# Substitutions in a minibinder against an RNA polymerase sigma-70 factor

The target was an RNA polymerase sigma-70 factor from Odoribacteraceae.

Target sequence: MEMQPDEFIDQINRKQMPAFRELFGTFYRYLVLYALRYVKQQEVSEDVVQEVFIAIWESDKKYNSYHGFRAFLYDAVKNRCLNYLKHEEVERRHAEILLQEQNEEDEDYRLMREELYRELHRTVDELPKRCRQVFELHLQGKKNEEIAQVLELSVETVKTQKKKAMYFLRERLGKSYYLLIILNIIDL

Starting binder: SEYLRRLQAEAFELQGQILMARIKIREAAGAGDPRRYRYYMRRYFALMRAYKAVQDLIEAEIERLQ

Predicted complex (target, then binder):
């Protein structure tokens, strides 16, 4: 640790980039190991820790001490892990609960999502048939093994067709492709 | 192994760069700056692809060492 604790906390409170580099260098690997105790998946653990750091960057919260800040970091990671686990359990039951149309959020956001969905659907219709079949099942949330079973293909063929589809979509959609990813409309 | 350590260090560096890109994306969105938003989104996806490639190499090296 190169920065003194009091200077570190002051710079964190002032959103200074050197302190955020220090935050990452000092805590990232330990927090990921801590998250792994809950969620058991490297990718999820890393995303949880990334989200905590982003939340600190965006928060107006001021921290009074190094030890309090460190305790906050571990608490925040734990809470996000527990929320992840709770969401995973509930997701299976939500298939039955999607019965009532719900209502309006920001209309501009909804219109943007609708336009992105239309562009995606049009572009997916232009895919070669096998690529399209694979990608449509992917959009439904099916894993590679499930897609392979449904379409009577090898898992290797499913991976190849999915890669071809993703490449085609990236080339045809341009910037909209990245918006679709960031908005969680399609997965990487 | 020295090779595995180097790969792990590269993965760690990429995660730091991914964090910075994610922060810049959020700042561009908040500022309503679509050009900067697009720039950092492209960087983010390039970094994610690089990270995936490094992770594949790490997994292969761990398996070779078993």
């Amino acid at each position: 640790m190169e920065m003194q604790p009091d200077e570190f906390i002051d710079q964190i409170n002032r959103k200074q980039m050197p302190a955020f580099r220090e935050l990452f260098g000092t805590f990232y690997r330990y927090l990921v190991l801590y998250a792994l105790r809950y969620v058991k998946q490297q990718e999820v653990s890393e995303d949880v820790v990334q989200e905590v750091f982003i939340a600190i960057w965006e928060s107006d919260k001021k921290y009074n001490s190094y030890h309090g800040f460190r305790a906050f970091l571990y608490d925040a990671v734990k809470n996000r892990c527990l929320n992840y686990l709770k969401h995973e359990e509930v997701e299976r039951r939500h298939a039955e609960i999607l019965l009532q149309e719900q209502n309006e959020e920001d209309e501009d956001y909804r219109l943007m999502r609708e336009e992105l969905y239309r562009e995606l659907h049009r572009t997916v219709d232009e895919l070669p048939k096998r690529c399209r079949q694979v990608f449509e099942l992917h959009l439904q949330g099916k894993k590679n093994e499930e897609i392979a079973q449904v379409l009577e293909l090898s898992v290797e063929t499913v991976k190849t067709q999915k890669k071809k589809a993703m490449y085609f979509l990236r080339e045809r959609l341009g910037k909209s492709y990245y918006l679709l990813i960031i908005l969680n409309i399609i997965d990487l | 192994s020295e090779y595995l350590r180097r790969l792990q260090a590269e993965a760690f560096e990429l995660q730091g760069q991914i964090l910075m890109a994610r922060i810049k994306i959020r700042e561009a969105a908040g500022a309503g700056d679509p050009r900067r938003y697009r720039y950092y989104m492209r960087r983010y996806f390039a970094l994610m692809r690089a990270y995936k490639a490094v992770q594949d190499l790490i997994e292969a090296e761990i398996e070779r060492l078993q």

All structures and outcomes here were predicted rather than measured, so real binding may differ.

## Round 1: R22M/I23R

The predicted grip of the R22M/I23R variant on the target loosened sharply. In the binder's first helix, R22 had formed salt bridges with target D47 and E51 and leaned on I54, while binder I23 rested against target W57. The variant could not be placed reliably. Lost charge pairing and a new charge beside an aromatic ring were both plausible causes, but they could not be separated.

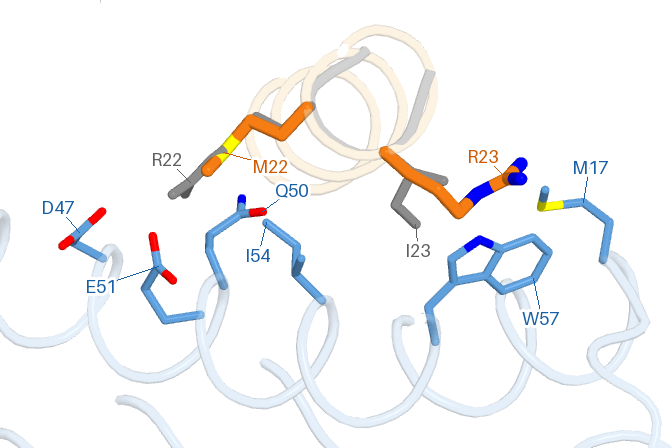
R22M/I23R near target D47, E51, I54 and W57, with old side chains in gray, new ones in orange and target residues in blue. Only one of the repeated predictions is pictured each time, with dashes for its possible hydrogen bonds; a bond that most other predictions lack is treated as absent in the text.

## Round 2: Q15I

For Q15I, the model expected binding to fall steeply. Binder Q15, also in the first helix, had lain against target F24, Y28 and E46 and hydrogen-bonded to Y28 and Q50. No dependable complex emerged with isoleucine, whose side chain cannot make such bonds.

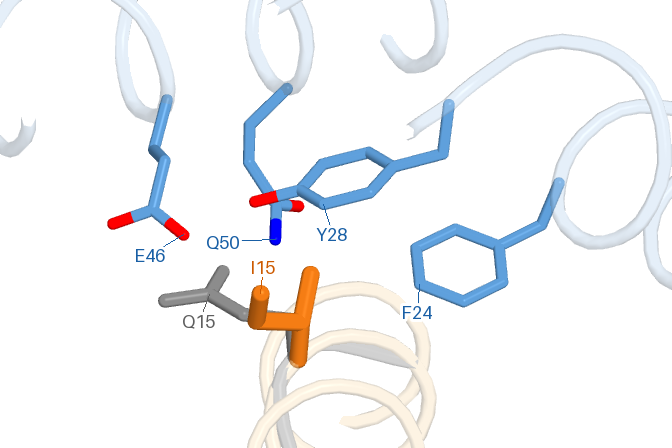
Q15I beside target F24, Y28, E46 and Q50.

## Round 3: A60R

A60R was expected to leave binding about as it was. The binder shifted on the target, but neither alanine nor arginine at this second-helix position made a lasting contact. The starting design remained the running best.

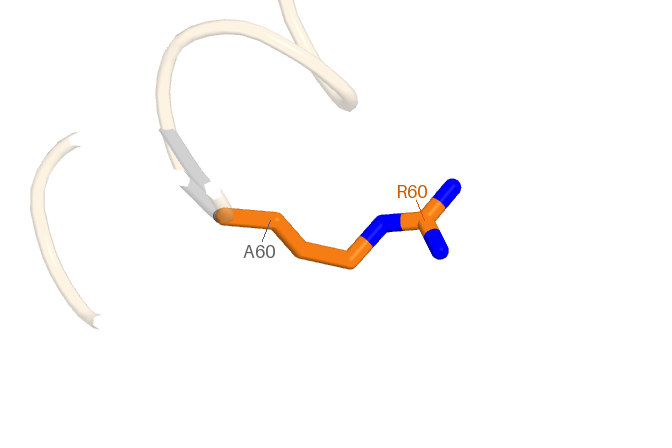
A60R, with no target residue near enough to show.

## Round 4: Q15H

Predicted binding of the Q15H variant showed a large loss relative to the running best. As with isoleucine, no trustworthy bound arrangement was found. Histidine can form hydrogen bonds, so polarity alone was apparently insufficient. Reaching both Y28 and Q50 on the target probably depended on glutamine's flexible arm and terminal amide.

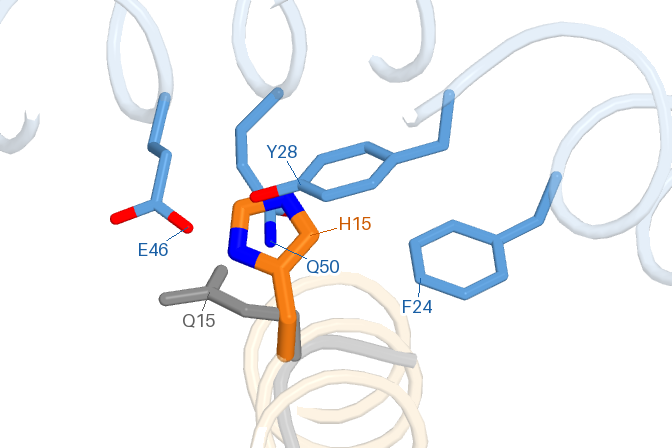
Q15H beside target F24, Y28, E46 and Q50.

## Round 5: G16F

With G16F, the binder's modelled hold on the target became tighter. Glycine at this first-helix position had only grazed target F24, whereas phenylalanine packed against both R21 and F24, probably filling space that had been empty.

The binder also shifted. Its E13 gained a salt bridge to target R21, and its L19 gained contact with target F20 and a backbone hydrogen bond with Q50. In exchange, binder Q15 lost contact with target E46, and binder E27 lost its hydrogen bond to target W57. G16F was carried forward.

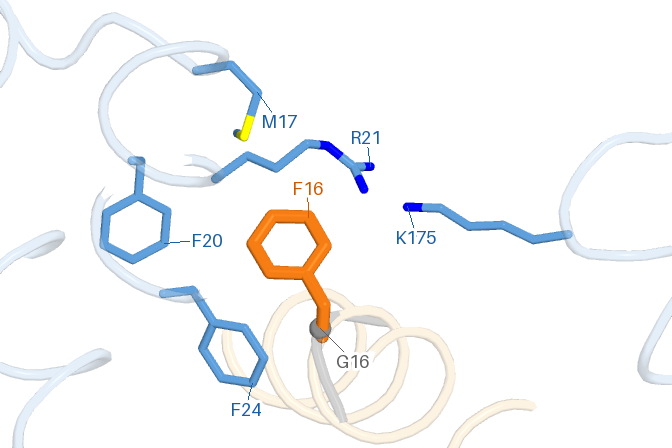
G16F with target M17, F20, R21 and F24.

## Round 6: E63D/Q66L

When the binder carried E63D/Q66L, its predicted affinity rose. Position 63 lay in the second helix and position 66 at the binder's tip, and neither touched the target consistently before or after. The binder moved again, but the contacts did not explain the gain. Both substitutions joined G16F in the running best.

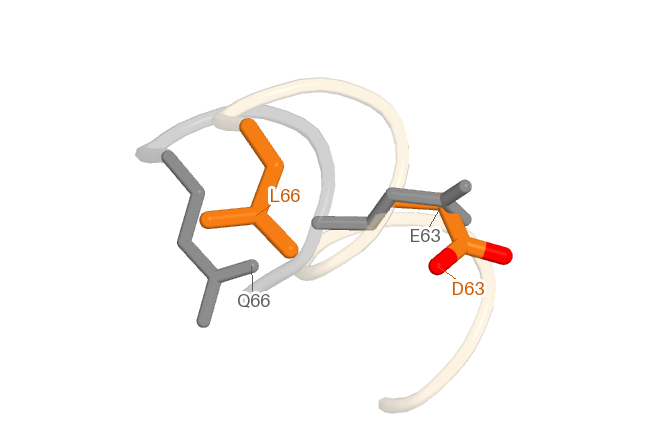
E63D/Q66L, with no target residue near enough to show.

## Round 7: F16I/Y51F

The computed grip of the F16I/Y51F variant loosened greatly. Binder I16 still met target R21 and F24. On the binder's second helix, Y51 had touched and hydrogen-bonded to target E46, but phenylalanine, lacking the hydroxyl, scarcely reached it.

Binder Q15 and L19 also lost their hydrogen bonds with target Q50. Binder R22 picked one up there and binder M20 reached target W57, evidently without compensating. This round alone could not assign the loss to either substitution.

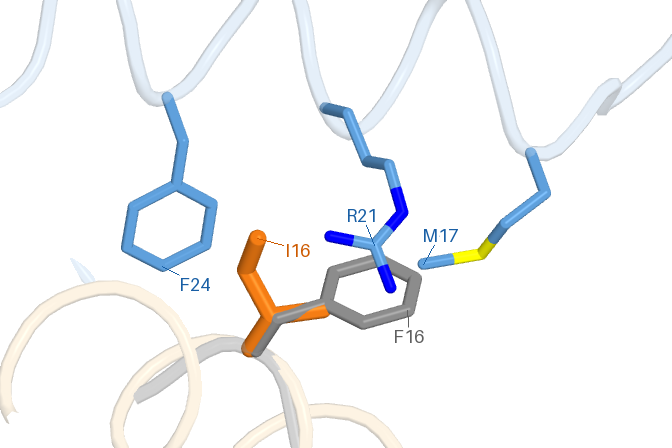
F16I with target M17, R21 and F24.

## Round 8: F16H/R26H

For F16H/R26H, the model expected binding to fall. Binder H16 stayed against target R21 and F24 and added a hydrogen bond to R21. Farther along the first helix, H26 still touched target I54 and E58, but arginine's salt bridge to E58 became a hydrogen bond.

Elsewhere, binder E27 bonded to target W57 again and binder I62 met target L188. A more polar ring at 16, weaker charge pairing at 26, or both may have outweighed these additions.

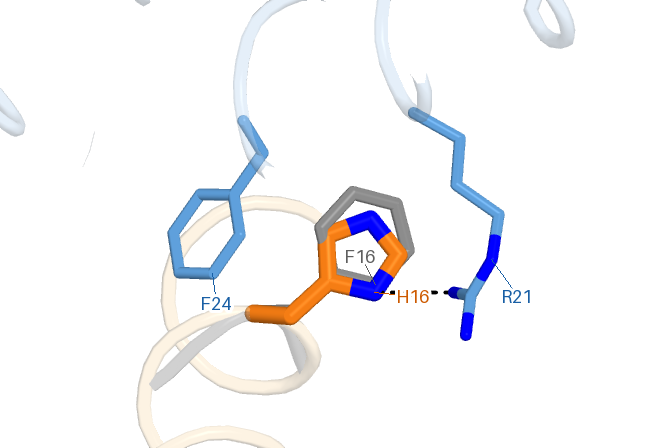
F16H with target R21 and F24.

## Round 9: L19N

L19N was expected to weaken binding. From the middle of the binder's first helix, L19 had contacted target F20, F24, Q50, F53 and I54. Asparagine hydrogen-bonded to both the side chain and backbone of target Q50 but no longer reached F53 or I54. Polar bonds seemed a poor trade in such a greasy patch.

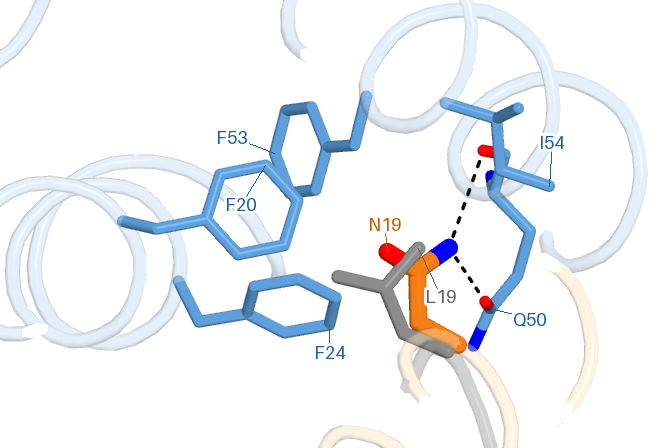
L19N among target F20, F24, Q50, F53 and I54.

## Round 10: L19S

Modelled binding of the L19S variant came out far below the running best. Of leucine's target partners, serine kept only F24. Binder Q15 also lost its backbone hydrogen bond with target Q50, although binder R22 gained a bond to that residue. The order of leucine, asparagine, then serine suggested that this site rewarded nonpolar bulk.

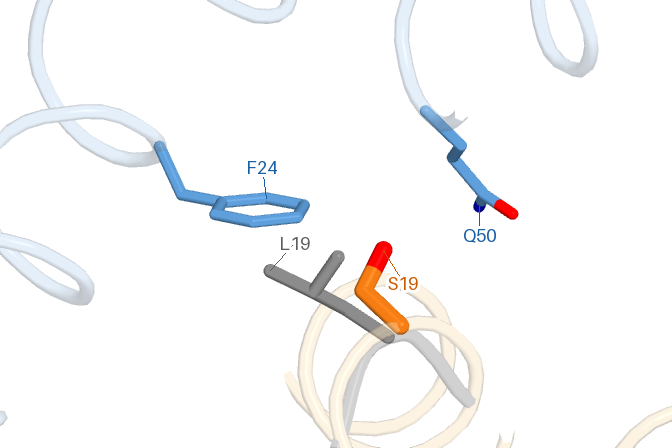
L19S with target F24 and Q50.

## Round 11: F16I

With F16I alone, the predicted hold was about as tight as before. Isoleucine kept the packing against target R21 and F24, so a ring appeared dispensable. Binder Q8, I58 and I62 gained contacts with target N184, I182 and L188, respectively. Binder L19 lost its backbone bond with target Q50, and binder I23 parted from target F20.

The running best kept F16. By inference, round 7's loss came from Y51F, either by itself or in combination with F16I.

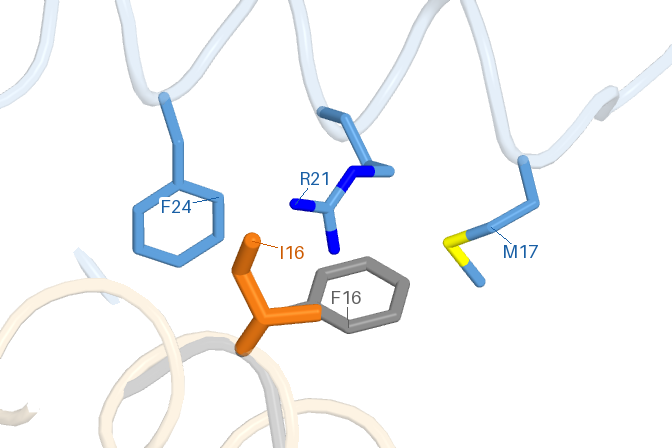
F16I with target M17, R21 and F24.

## Round 12: F16N

When the binder carried F16N, its computed affinity dropped sharply. Asparagine touched target F24 but not R21. Nearby, binder L19 lost target F20 and F24, and binder I23 lost target F20. A hydrogen bond from binder E27 to target W57 and contact between binder L65 and target L188 did not make up for this. A small polar residue at 16 probably undermined the surrounding hydrophobic cluster.

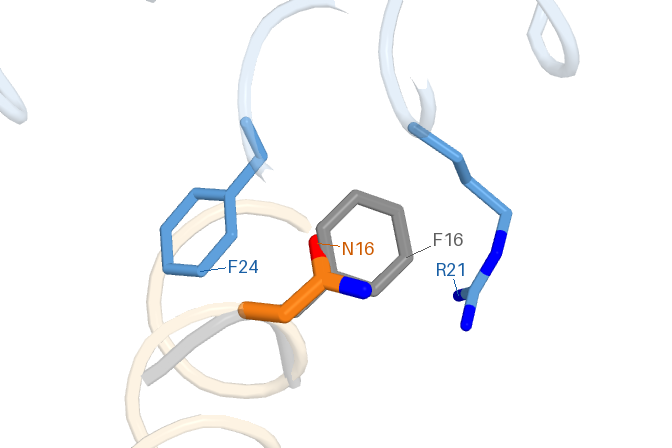
F16N with target R21 and F24.

## Round 13: R22E

The predicted grip of the R22E variant loosened drastically. In the running best, binder R22 paired with target D47 and lay against I54. The glutamate variant had no reliable placement, probably because its negative charge would face the acidic D47 and E51 of the target.

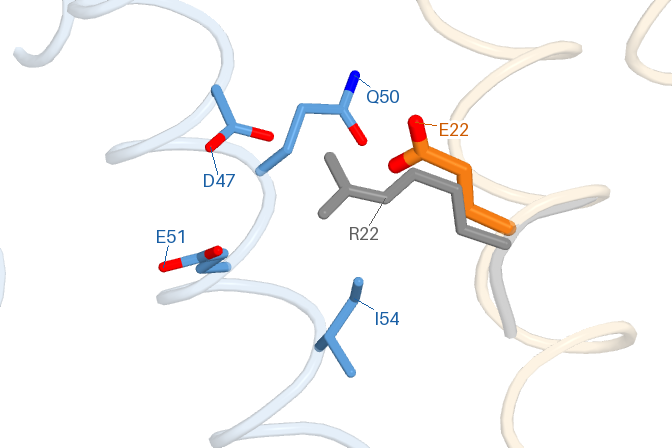
R22E near target D47, Q50, E51 and I54.

## Round 14: R22S

For R22S, the model expected binding to decline. Serine gave up the salt bridge to target D47 and only brushed I54, while binder L19 lost its backbone bond with target Q50. The penalty was milder than with glutamate, consistent with losing an attraction without adding a repulsion.

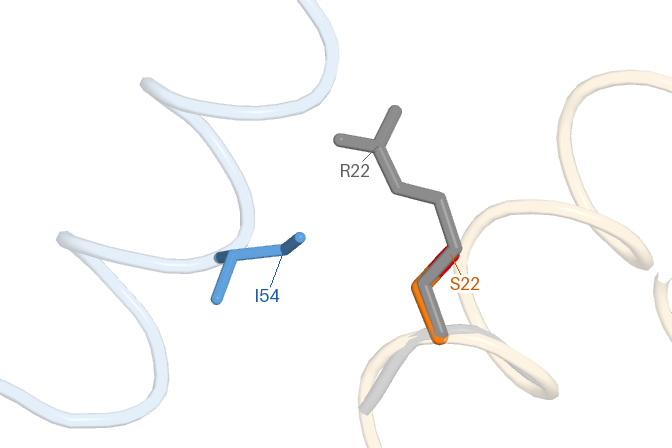
R22S beside target I54.

## Round 15: M20V/R22E

M20V/R22E was expected to weaken binding severely. Binder M20, in the first helix, had rested on target M17 and F20, and binder R22 had paired with target D47. No credible complex was obtained for the variant. Because R22E alone had done the same, this said little about valine at 20.

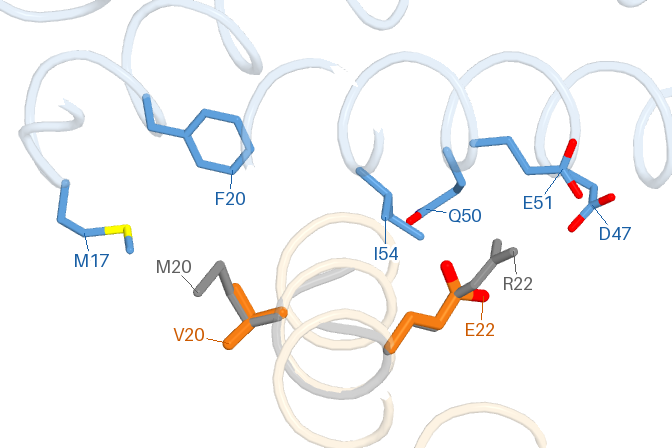
M20V/R22E near target M17, F20, D47, E51 and I54.

## Round 16: F16W

Predicted binding of the F16W variant showed a gain over the running best. Tryptophan retained target R21 and F24 and extended to M17 and F20, while binder L65 gained contact with target L188. The larger ring system probably covered this mostly nonpolar surface more fully. F16W was kept.

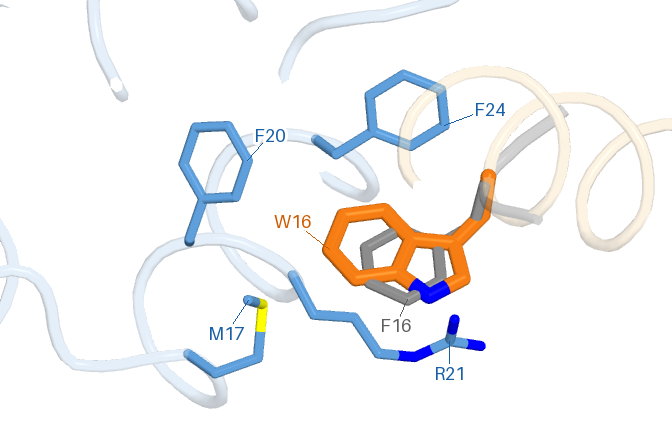
F16W with target M17, F20, R21 and F24.

## What the target wanted from a binder

The overall best design carried G16W/E63D/Q66L. It was predicted to bind far better than the starting design, with a confidently modelled interface.

Final binder: SEYLRRLQAEAFELQWQILMARIKIREAAGAGDPRRYRYYMRRYFALMRAYKAVQDLIEAEIDRLL

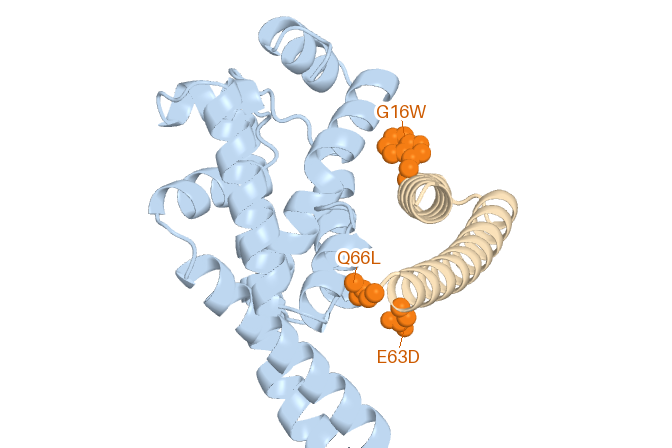
The whole complex, with the target in pale blue, the binder in pale orange and the G16W/E63D/Q66L side chains as orange spheres.

The predictions favored a first helix with a hydrophobic center. Binder position 16 did best with tryptophan across target M17, F20, R21 and F24, with phenylalanine and isoleucine behind it. Position 19 did best with leucine, which spanned target F20, F24, F53 and I54. Small polar residues were disfavored at both.

Around that center, the predictions favored specific polar partners: binder Q15 for target Y28 and Q50, and binder R22 for target D47 and E51. Less direct evidence supported keeping binder Y51 for target E46 and, more tentatively, binder R26 for target E58. E63D/Q66L helped as a pair, for no evident structural reason.

The main things to avoid, by these predictions, were isoleucine or histidine in place of binder Q15, a negative charge at 22, and trading nonpolar packing for extra hydrogen bonds.